Tuning a minibinder against a DUF5753 protein

A glycine, the one amino acid with no side chain, lies on the helix that forms most of this binding site, along with an arginine, a glutamate and a leucine. The target is a DUF5753 domain-containing protein from Mycobacterium, possibly just one domain of it.

Target sequence: MNTLTAQQLVNAITDAGLPVPGSHDVSGLRCPQVGCLDDIESDTISVMTFPSTGRAELYAGSIPDMFQIANVVVRFDASVPPGNRRSYETVLARTLE

Starting minibinder, 63 residues: MDERVRRALKYFIERFLRGIPESPRDFVEVFIEEYGLEDLLEFLRENLSEDEIERFWEHYRSS

This is the structural model for those sequences.
């Protein structure tokens, strides 16, 4: 079970050398509607954490092109090539081990 | 049932059949809370074999 926040996950991504430009916390704006705990948006990715894996699965499954692992859901900006997305996914998977 | 809800069920079930999630319990309980049991049962009947449904509930009971 993951206890890291969306900001901590973004920090792990930037520490690994992957760009997350223009990141900002939109939790107060988005999470009441979405059901997340927190939500960090940026020019490349948006990272959300949820209260449980099931809630993350329900959300990620309802919208195309989301990546989900544990209680975390990520949306990639359309400008991020599919090949580059794997790098972010790998860092997240490693961080959440 | 709403198409977004159907998509979410398909997402979860396909991953469950591939062995990716450890257990269906958390998802099932969240789904029932949000949308109710009937849509879940209808989806399972329409999309899974009897053996797959039995395996699904077996994992639910054991989790």
């Amino acid at each position: 079970m993951n206890t890291l926040t969306a900001q901590q996950l973004v920090n792990a991504i930037t520490d690994a050398g992957l760009p997350v430009p223009g990141s900002h916390d939109v939790s107060g704006l988005r999470c009441p509607q979405v059901g997340c705990l927190d939500d960090i948006e940026s020019d490349t990715i948006s990272v959300m954490t949820f209260p449980s894996t099931g809630r993350a699965e329900l959300y990620a499954g309802s919208i195309p092109d989301m990546f989900q692992i544990a209680n975390v859901v990520v949306r990639f900006d359309a400008s991020v090539p599919p090949g580059n997305r794997r790098s972010y996914e790998t860092v997240l998977a490693r961080t959440l081990e | 049932m709403d198409e977004r809800v159907r998509r979410a069920l398909k997402y979860f079930i396909e991953r469950f059949l591939r062995g990716i999630p450890e257990s269906p319990r958390d998802f099932v309980e969240v789904f029932i809370e949000e949308y109710g049991l009937e849509d879940l049962l209808e989806f399972l009947r329409e999309n899974l074999s009897e053996d797959e449904i039995e395996r699904f509930w077996e994992h639910y009971r054991s989790s």

Every effect on binding described here comes from a computed assessment of a computed structure, with nothing measured.

The binder's first helix faces the target's Gly61, Ser62 and Gln68, its second faces Gly54 and Arg55, and both reach Glu57 and Leu58. Each variant is built on the incumbent, the best design so far, and compared with it.

1. What comes of changing the binder's glutamate 34 to aspartate? Glu34, in the second helix, forms a salt bridge with the target's Arg55 and rests against Leu58. Prediction: computed binding goes up, and this variant becomes the incumbent. Asp34 keeps the salt bridge but leaves Leu58. A shorter acid may hold the same charge pair with less flexibility to give up.

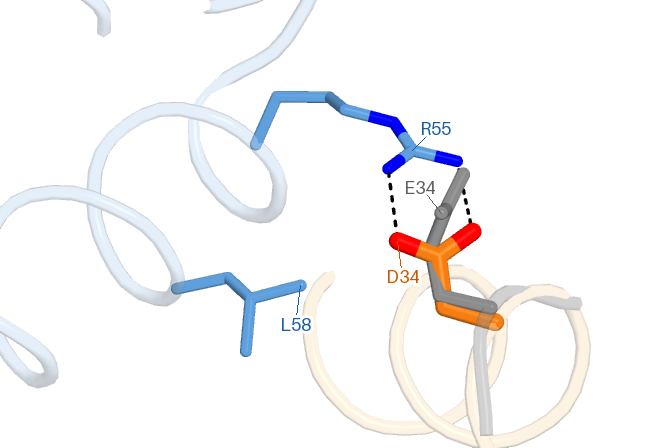
Glutamate 34 to aspartate beside the target's Arg55 and Leu58, with the old side chain gray, the new one orange and target residues blue. Each close-up shows one of several predicted models, with close polar atoms joined by dashes; the discussion ignores those that don't recur across predictions.

2. What about swapping both valine 5 to alanine and valine 30 to alanine? The binder's Val5, in the first helix, has no lasting target contact, while Val30, in the second, touches the target's Gly54, Arg55 and Leu58. Prediction: the modelled interface improves, and both swaps carry forward. Ala30 sits against Arg55 and makes a backbone hydrogen bond to it. The binder's Arg4 now reaches Ser62 and Asp34 reaches Leu58, though its Arg15 and Asp26 lose hydrogen bonds. Less bulk may let the helices settle differently, but neither swap can be credited alone.

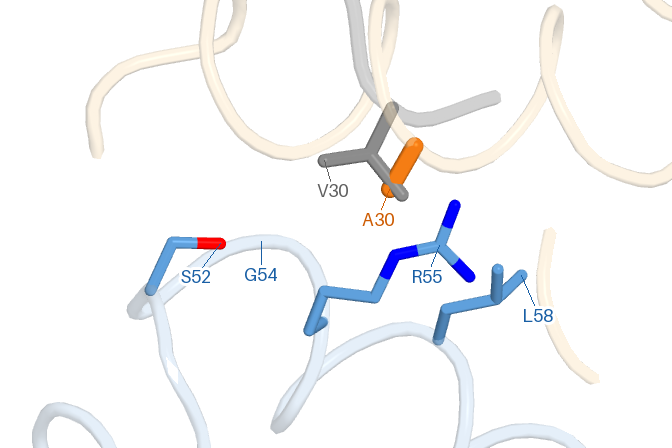
Valine 30 to alanine, with the target's Ser52, Gly54, Arg55 and Leu58.

3. How does the binder respond to changing glutamate 33 to lysine? Glu33, in the second helix, also forms a salt bridge with the target's Arg55. Prediction: computed binding goes down. Lys33 puts a positive charge near the positive arginine, probably turning attraction into repulsion.

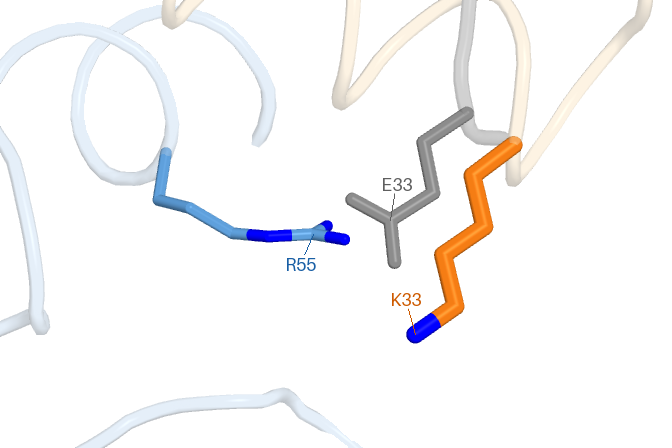
Glutamate 33 to lysine, next to the target's Arg55.

4. What follows from changing alanine 8 to glutamine? In the binder's first helix, Ala8 nestles against the target's Leu58, Gly61 and Ser62, with a backbone-to-backbone hydrogen bond to Gly61. Prediction: the modelled interface deteriorates sharply. Gln8 bonds to the backbone of Leu58 instead, and the binder's Arg7 loses touch with Gly61, Ser62 and Ile63. Glycine lets another helix come very close, and a larger side chain likely spoils that approach.

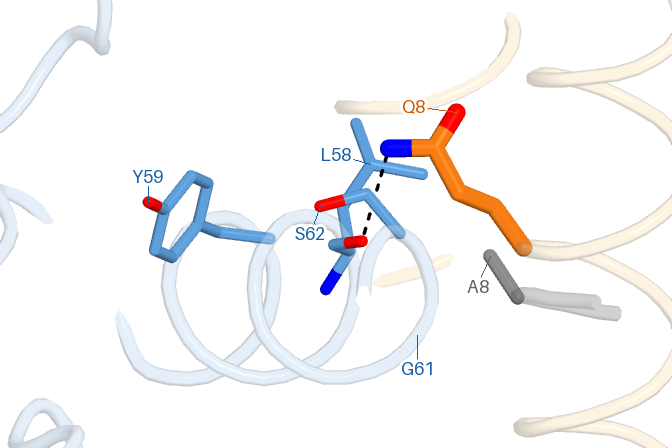
Alanine 8 to glutamine, among the target's Leu58, Tyr59, Gly61 and Ser62.

5. What if arginine 7 to asparagine is paired with glutamate 33 to arginine? The binder's Arg7, in the first helix, lies along the target's Gly61, Ser62, Ile63 and Pro64, while Glu33 pairs with Arg55. Prediction: computed binding goes down steeply. Asn7 reaches only Ser62, Arg33 brings like charge near Arg55, and the binder's Ala30 loses its hold on that arginine. Lost reach and repulsion may both contribute.

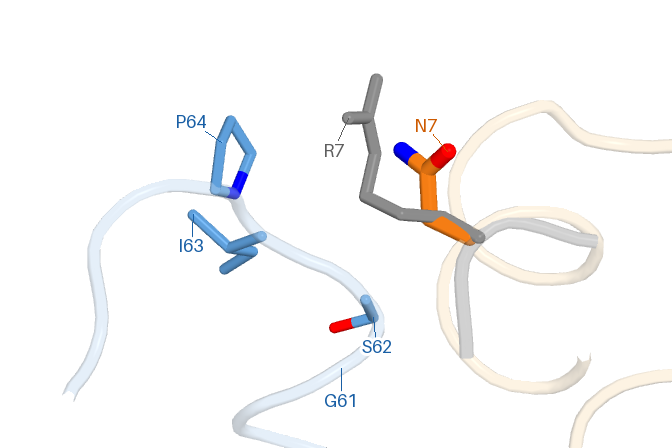
Arginine 7 to asparagine, with the target's Gly61, Ser62, Ile63 and Pro64.

6. What does changing tyrosine 35 to lysine do? Tyr35, in the binder's second helix, leans on the target's Leu58. Prediction: the predicted affinity is much lower. The variant cannot be placed reliably on the target, so its contacts are unknown. A flexible, charged lysine is plausibly a poorer cover for leucine than an aromatic ring.

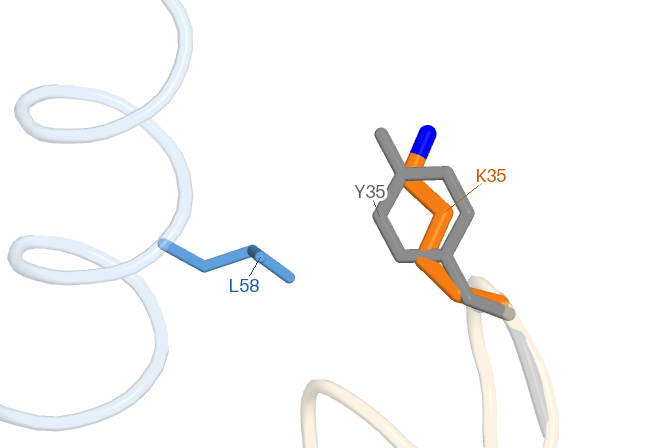
Tyrosine 35 to lysine, beside the target's Leu58.

7. How does a swap of tyrosine 11 to arginine fare? From the binder's first helix, Tyr11 lies over the target's Glu57 and Gly61 and hydrogen bonds to Gln68 on a strand. Prediction: the modelled interface deteriorates. Arg11 only grazes those residues, although the binder's Arg15 gains a salt bridge with Glu57. The flat ring probably fits the surface over the glycine better.

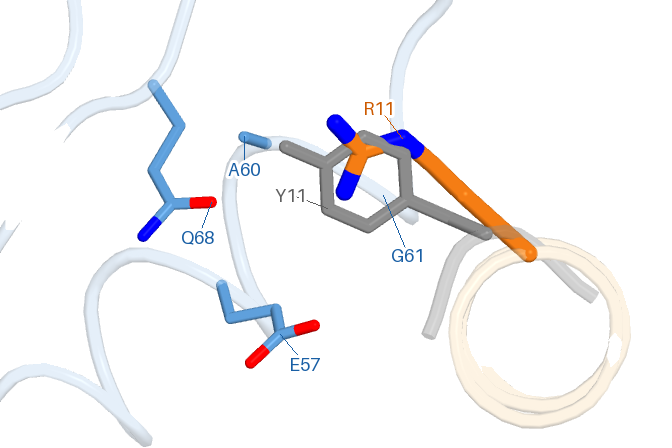
Tyrosine 11 to arginine, with the target's Glu57, Ala60, Gly61 and Gln68.

8. What happens on changing alanine 30 to methionine? The incumbent's Ala30 touches the target's Arg55 and makes a backbone hydrogen bond to it. Prediction: computed binding goes down a long way. No dependable bound arrangement emerges. Room here may be limited, enough for alanine or valine but too little for methionine.

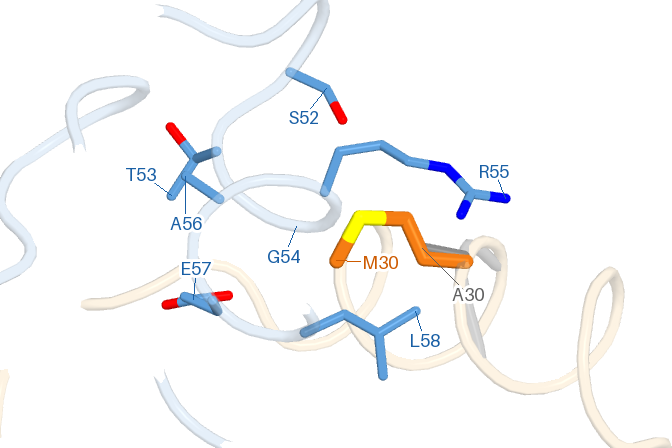
Alanine 30 to methionine, laid onto the incumbent's pose, with the target's Ser52 through Leu58.

9. What results from combining alanine 8 to leucine with glutamate 33 to arginine? The binder's Ala8 meets the target's Leu58, Gly61 and Ser62, and Glu33 bridges to Arg55. Prediction: the predicted affinity is far lower. The binder's position becomes uncertain. Crowding near Gly61 and repulsion from Arg55 would both fit earlier variants, but their shares cannot be separated.

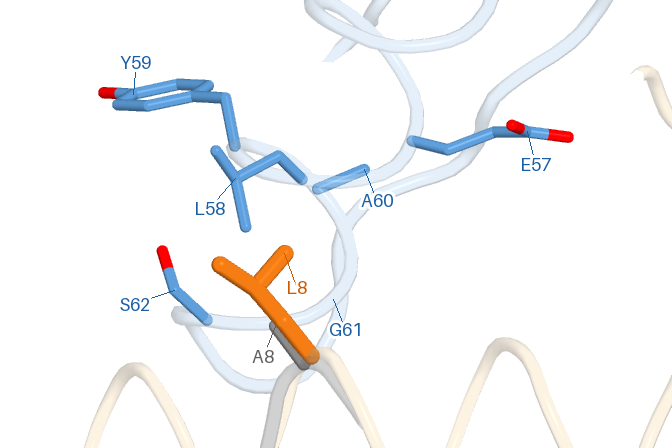
Alanine 8 to leucine, laid onto the incumbent's pose, with the target's Glu57 through Ser62.

10. What about changing tyrosine 11 to glutamine? The binder's tyrosine covers the target's Glu57 and Gly61 and bonds to Gln68. Prediction: computed binding goes down. Gln11 merely brushes Gly61. Glutamine can form hydrogen bonds, but it seems to lack the ring's breadth and reach.

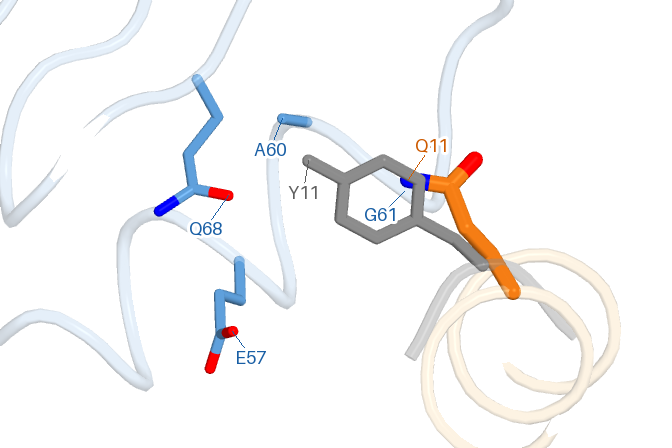
Tyrosine 11 to glutamine, near the target's Glu57, Ala60, Gly61 and Gln68.

11. What is the effect of swapping arginine 7 to tryptophan? The binder's Arg7 follows the target from Gly61 to Pro64, where helix gives way to loop. Prediction: the modelled interface deteriorates greatly. Trp7 contacts only Ser62, as asparagine did. This suggests that the stretch suits a long, flexible side chain, and that bulk is no substitute.

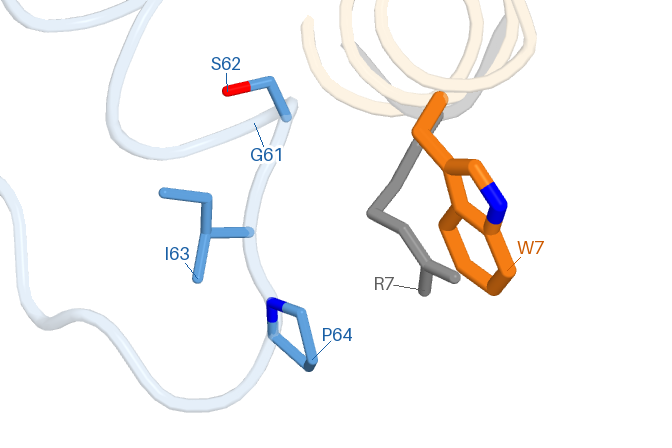
Arginine 7 to tryptophan, alongside the target's Gly61, Ser62, Ile63 and Pro64.

12. How does changing alanine 8 to valine play out? The binder's Ala8 sits among the target's Leu58, Gly61 and Ser62, bonded to the glycine's backbone. Prediction: the predicted affinity is much lower. Val8 touches the same residues, but the backbone hydrogen bond is gone, and the binder's Arg7 slips off Ile63 and Pro64. Even a small branched side chain appears to prop the helices apart.

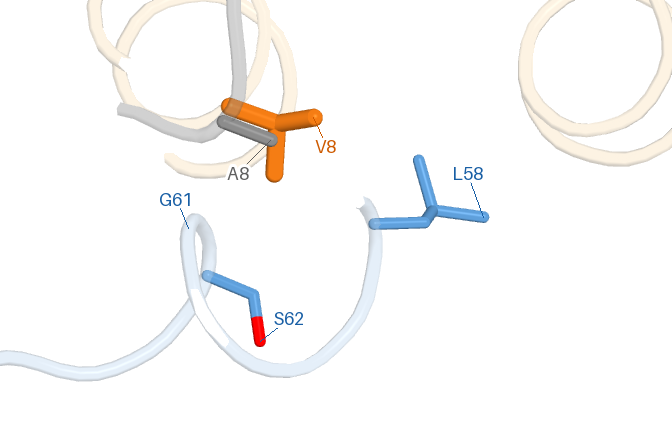
Alanine 8 to valine, with the target's Leu58, Gly61 and Ser62.

13. What do arginine 7 to glutamate and alanine 8 to methionine do together? Between them, these binder neighbors cover the target's Leu58 and Gly61 through Pro64. Prediction: computed binding goes down heavily. The model finds no trustworthy placement. Both swaps are suspect, since one shortens position 7 and reverses its charge while the other enlarges position 8.

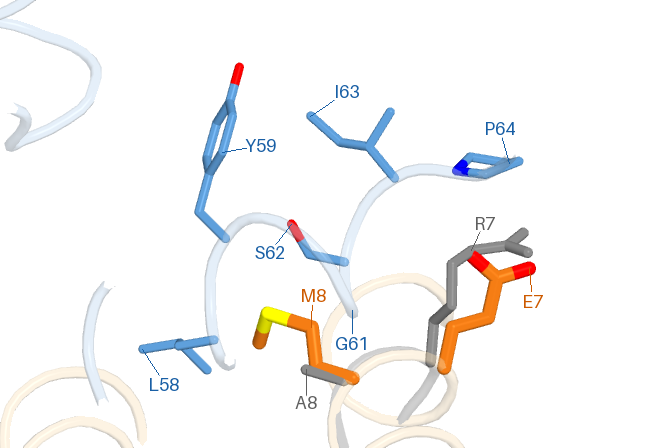
Alanine 8 to methionine and arginine 7 to glutamate, laid onto the incumbent's pose, with the target's Leu58, Tyr59 and Gly61 through Pro64.

14. What comes of swapping phenylalanine 12 to tyrosine? Phe12, in the binder's first helix, rests on the target's Glu57. Prediction: computed binding is about unchanged, and the incumbent stays. Tyr12 keeps that contact, so the added hydroxyl seems tolerated. Elsewhere, the binder's Arg15 gains a salt bridge with Glu57 and Ala30 loses its hydrogen bond to Arg55.

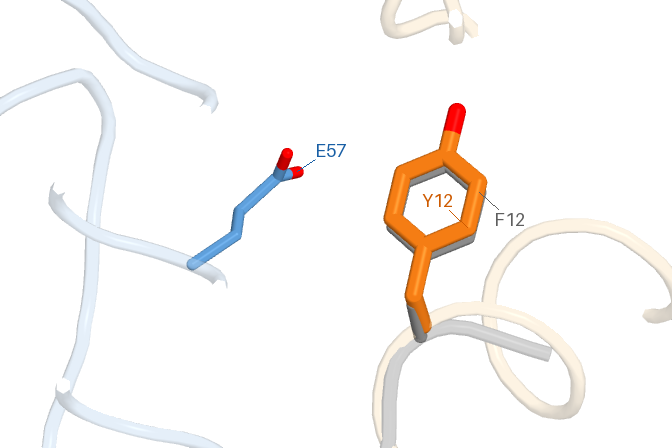
Phenylalanine 12 to tyrosine, beside the target's Glu57.

15. What if alanine 8 to isoleucine accompanies tyrosine 11 to phenylalanine? Both binder residues touch the target's Gly61, with Ala8 bonding to its backbone and Tyr11 to Gln68. Prediction: the modelled interface deteriorates severely. Ile8 still meets Leu58, Gly61 and Ser62, and Phe11 lies on Ala60 and Gly61, but neither hydrogen bond survives. Given the valine result, isoleucine could explain the drop, which leaves the value of the tyrosine hydroxyl unresolved.

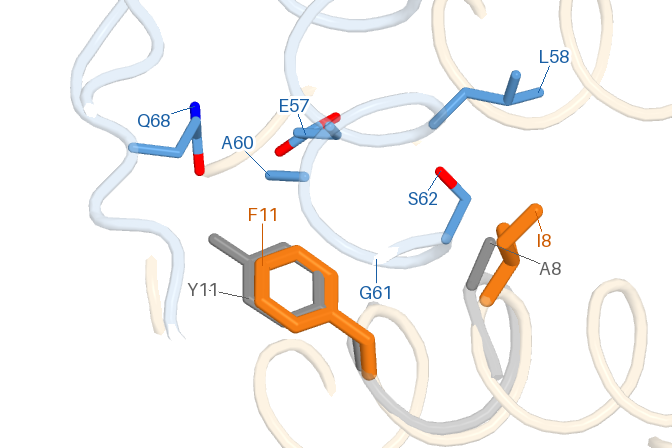
Alanine 8 to isoleucine and tyrosine 11 to phenylalanine, with the target's Glu57, Leu58, Ala60, Gly61, Ser62 and Gln68.

16. Where does changing phenylalanine 27 to arginine lead? Phe27, in the binder's second helix, presses against the target's Glu57 and Leu58. Prediction: the predicted affinity is far lower. The complex is too uncertain for its contacts to be read. Arginine could in principle pair with Glu57, but this spot probably calls for nonpolar packing.

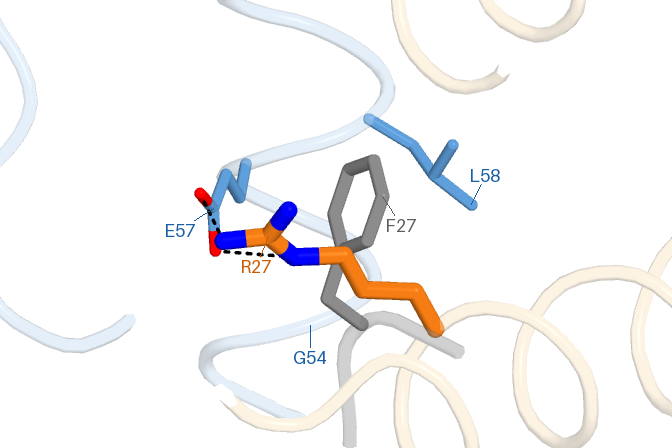
Phenylalanine 27 to arginine, with the target's Gly54, Glu57 and Leu58.

17. And what about phenylalanine 27 to methionine? This exchanges the binder's ring over the target's Glu57 and Leu58 for a flexible nonpolar chain. Prediction: computed binding again goes down sharply. Met27 keeps Leu58 but loses Glu57. Being hydrophobic is apparently not enough, and the ring's width may be what spans both residues.

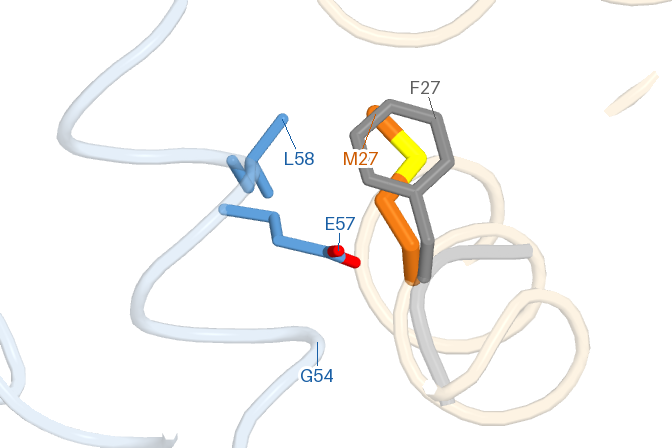
Phenylalanine 27 to methionine, near the target's Gly54, Glu57 and Leu58.

18. What does swapping proline 24 to threonine do? Pro24, in the binder's second helix, makes no consistent contact with the target. Prediction: the predicted affinity is higher, and this variant becomes the incumbent. Thr24 has no lasting contact either, but the binder's Arg15 gains a salt bridge with the target's Glu57 and a hydrogen bond to Gln68. Removing a rigid proline may adjust how the helices sit. That salt bridge also appears in variants that fare no better, so the contacts do not fully explain the gain.

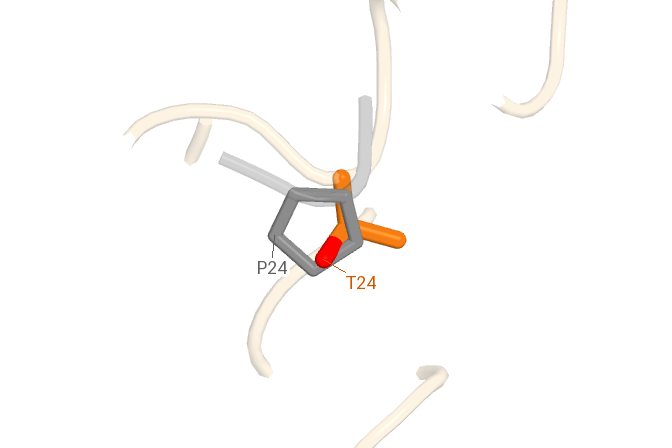
Proline 24 to threonine, with no target residue near enough to draw.

The best design overall carries valine 5 to alanine, proline 24 to threonine, valine 30 to alanine and glutamate 34 to aspartate. Its predicted affinity is far higher than the starting design's, and its interface is modelled with confidence.

Final sequence: MDERARRALKYFIERFLRGIPESTRDFVEAFIEDYGLEDLLEFLRENLSEDEIERFWEHYRSS

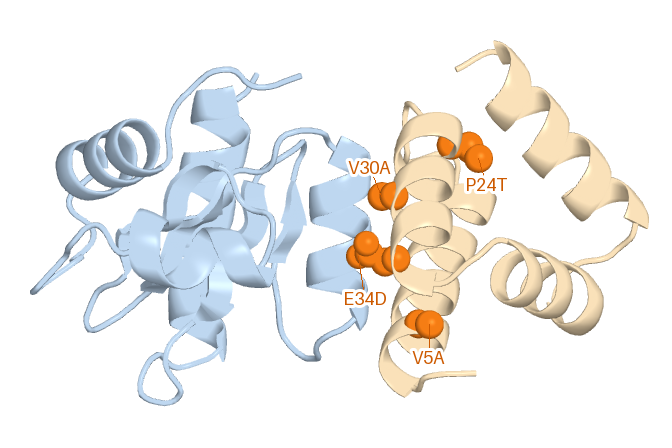
The whole final complex, with the target pale blue, the binder pale orange and side chains that differ from the start as orange spheres.

On the binder's first helix, the predictions favor a close fit around the target's Gly61. That means alanine at position 8, a long arginine at 7 reaching to Pro64, and tyrosine at 11 bonding to Gln68. Position 12 accepts phenylalanine or tyrosine, and Arg15 can engage the target's Glu57 and Gln68.

On the second helix, they favor aromatic rings at 27 and 35 against the target's Leu58, a small residue at 30, and acids at 33 and 34 facing Arg55, with aspartate preferred at 34. Away from the contact surface, threonine is favored over proline at 24. The predictions argue against added bulk at 8, a long side chain at 30, positive charge at 33, trading away Arg7, and giving up the rings at 11, 27 or 35.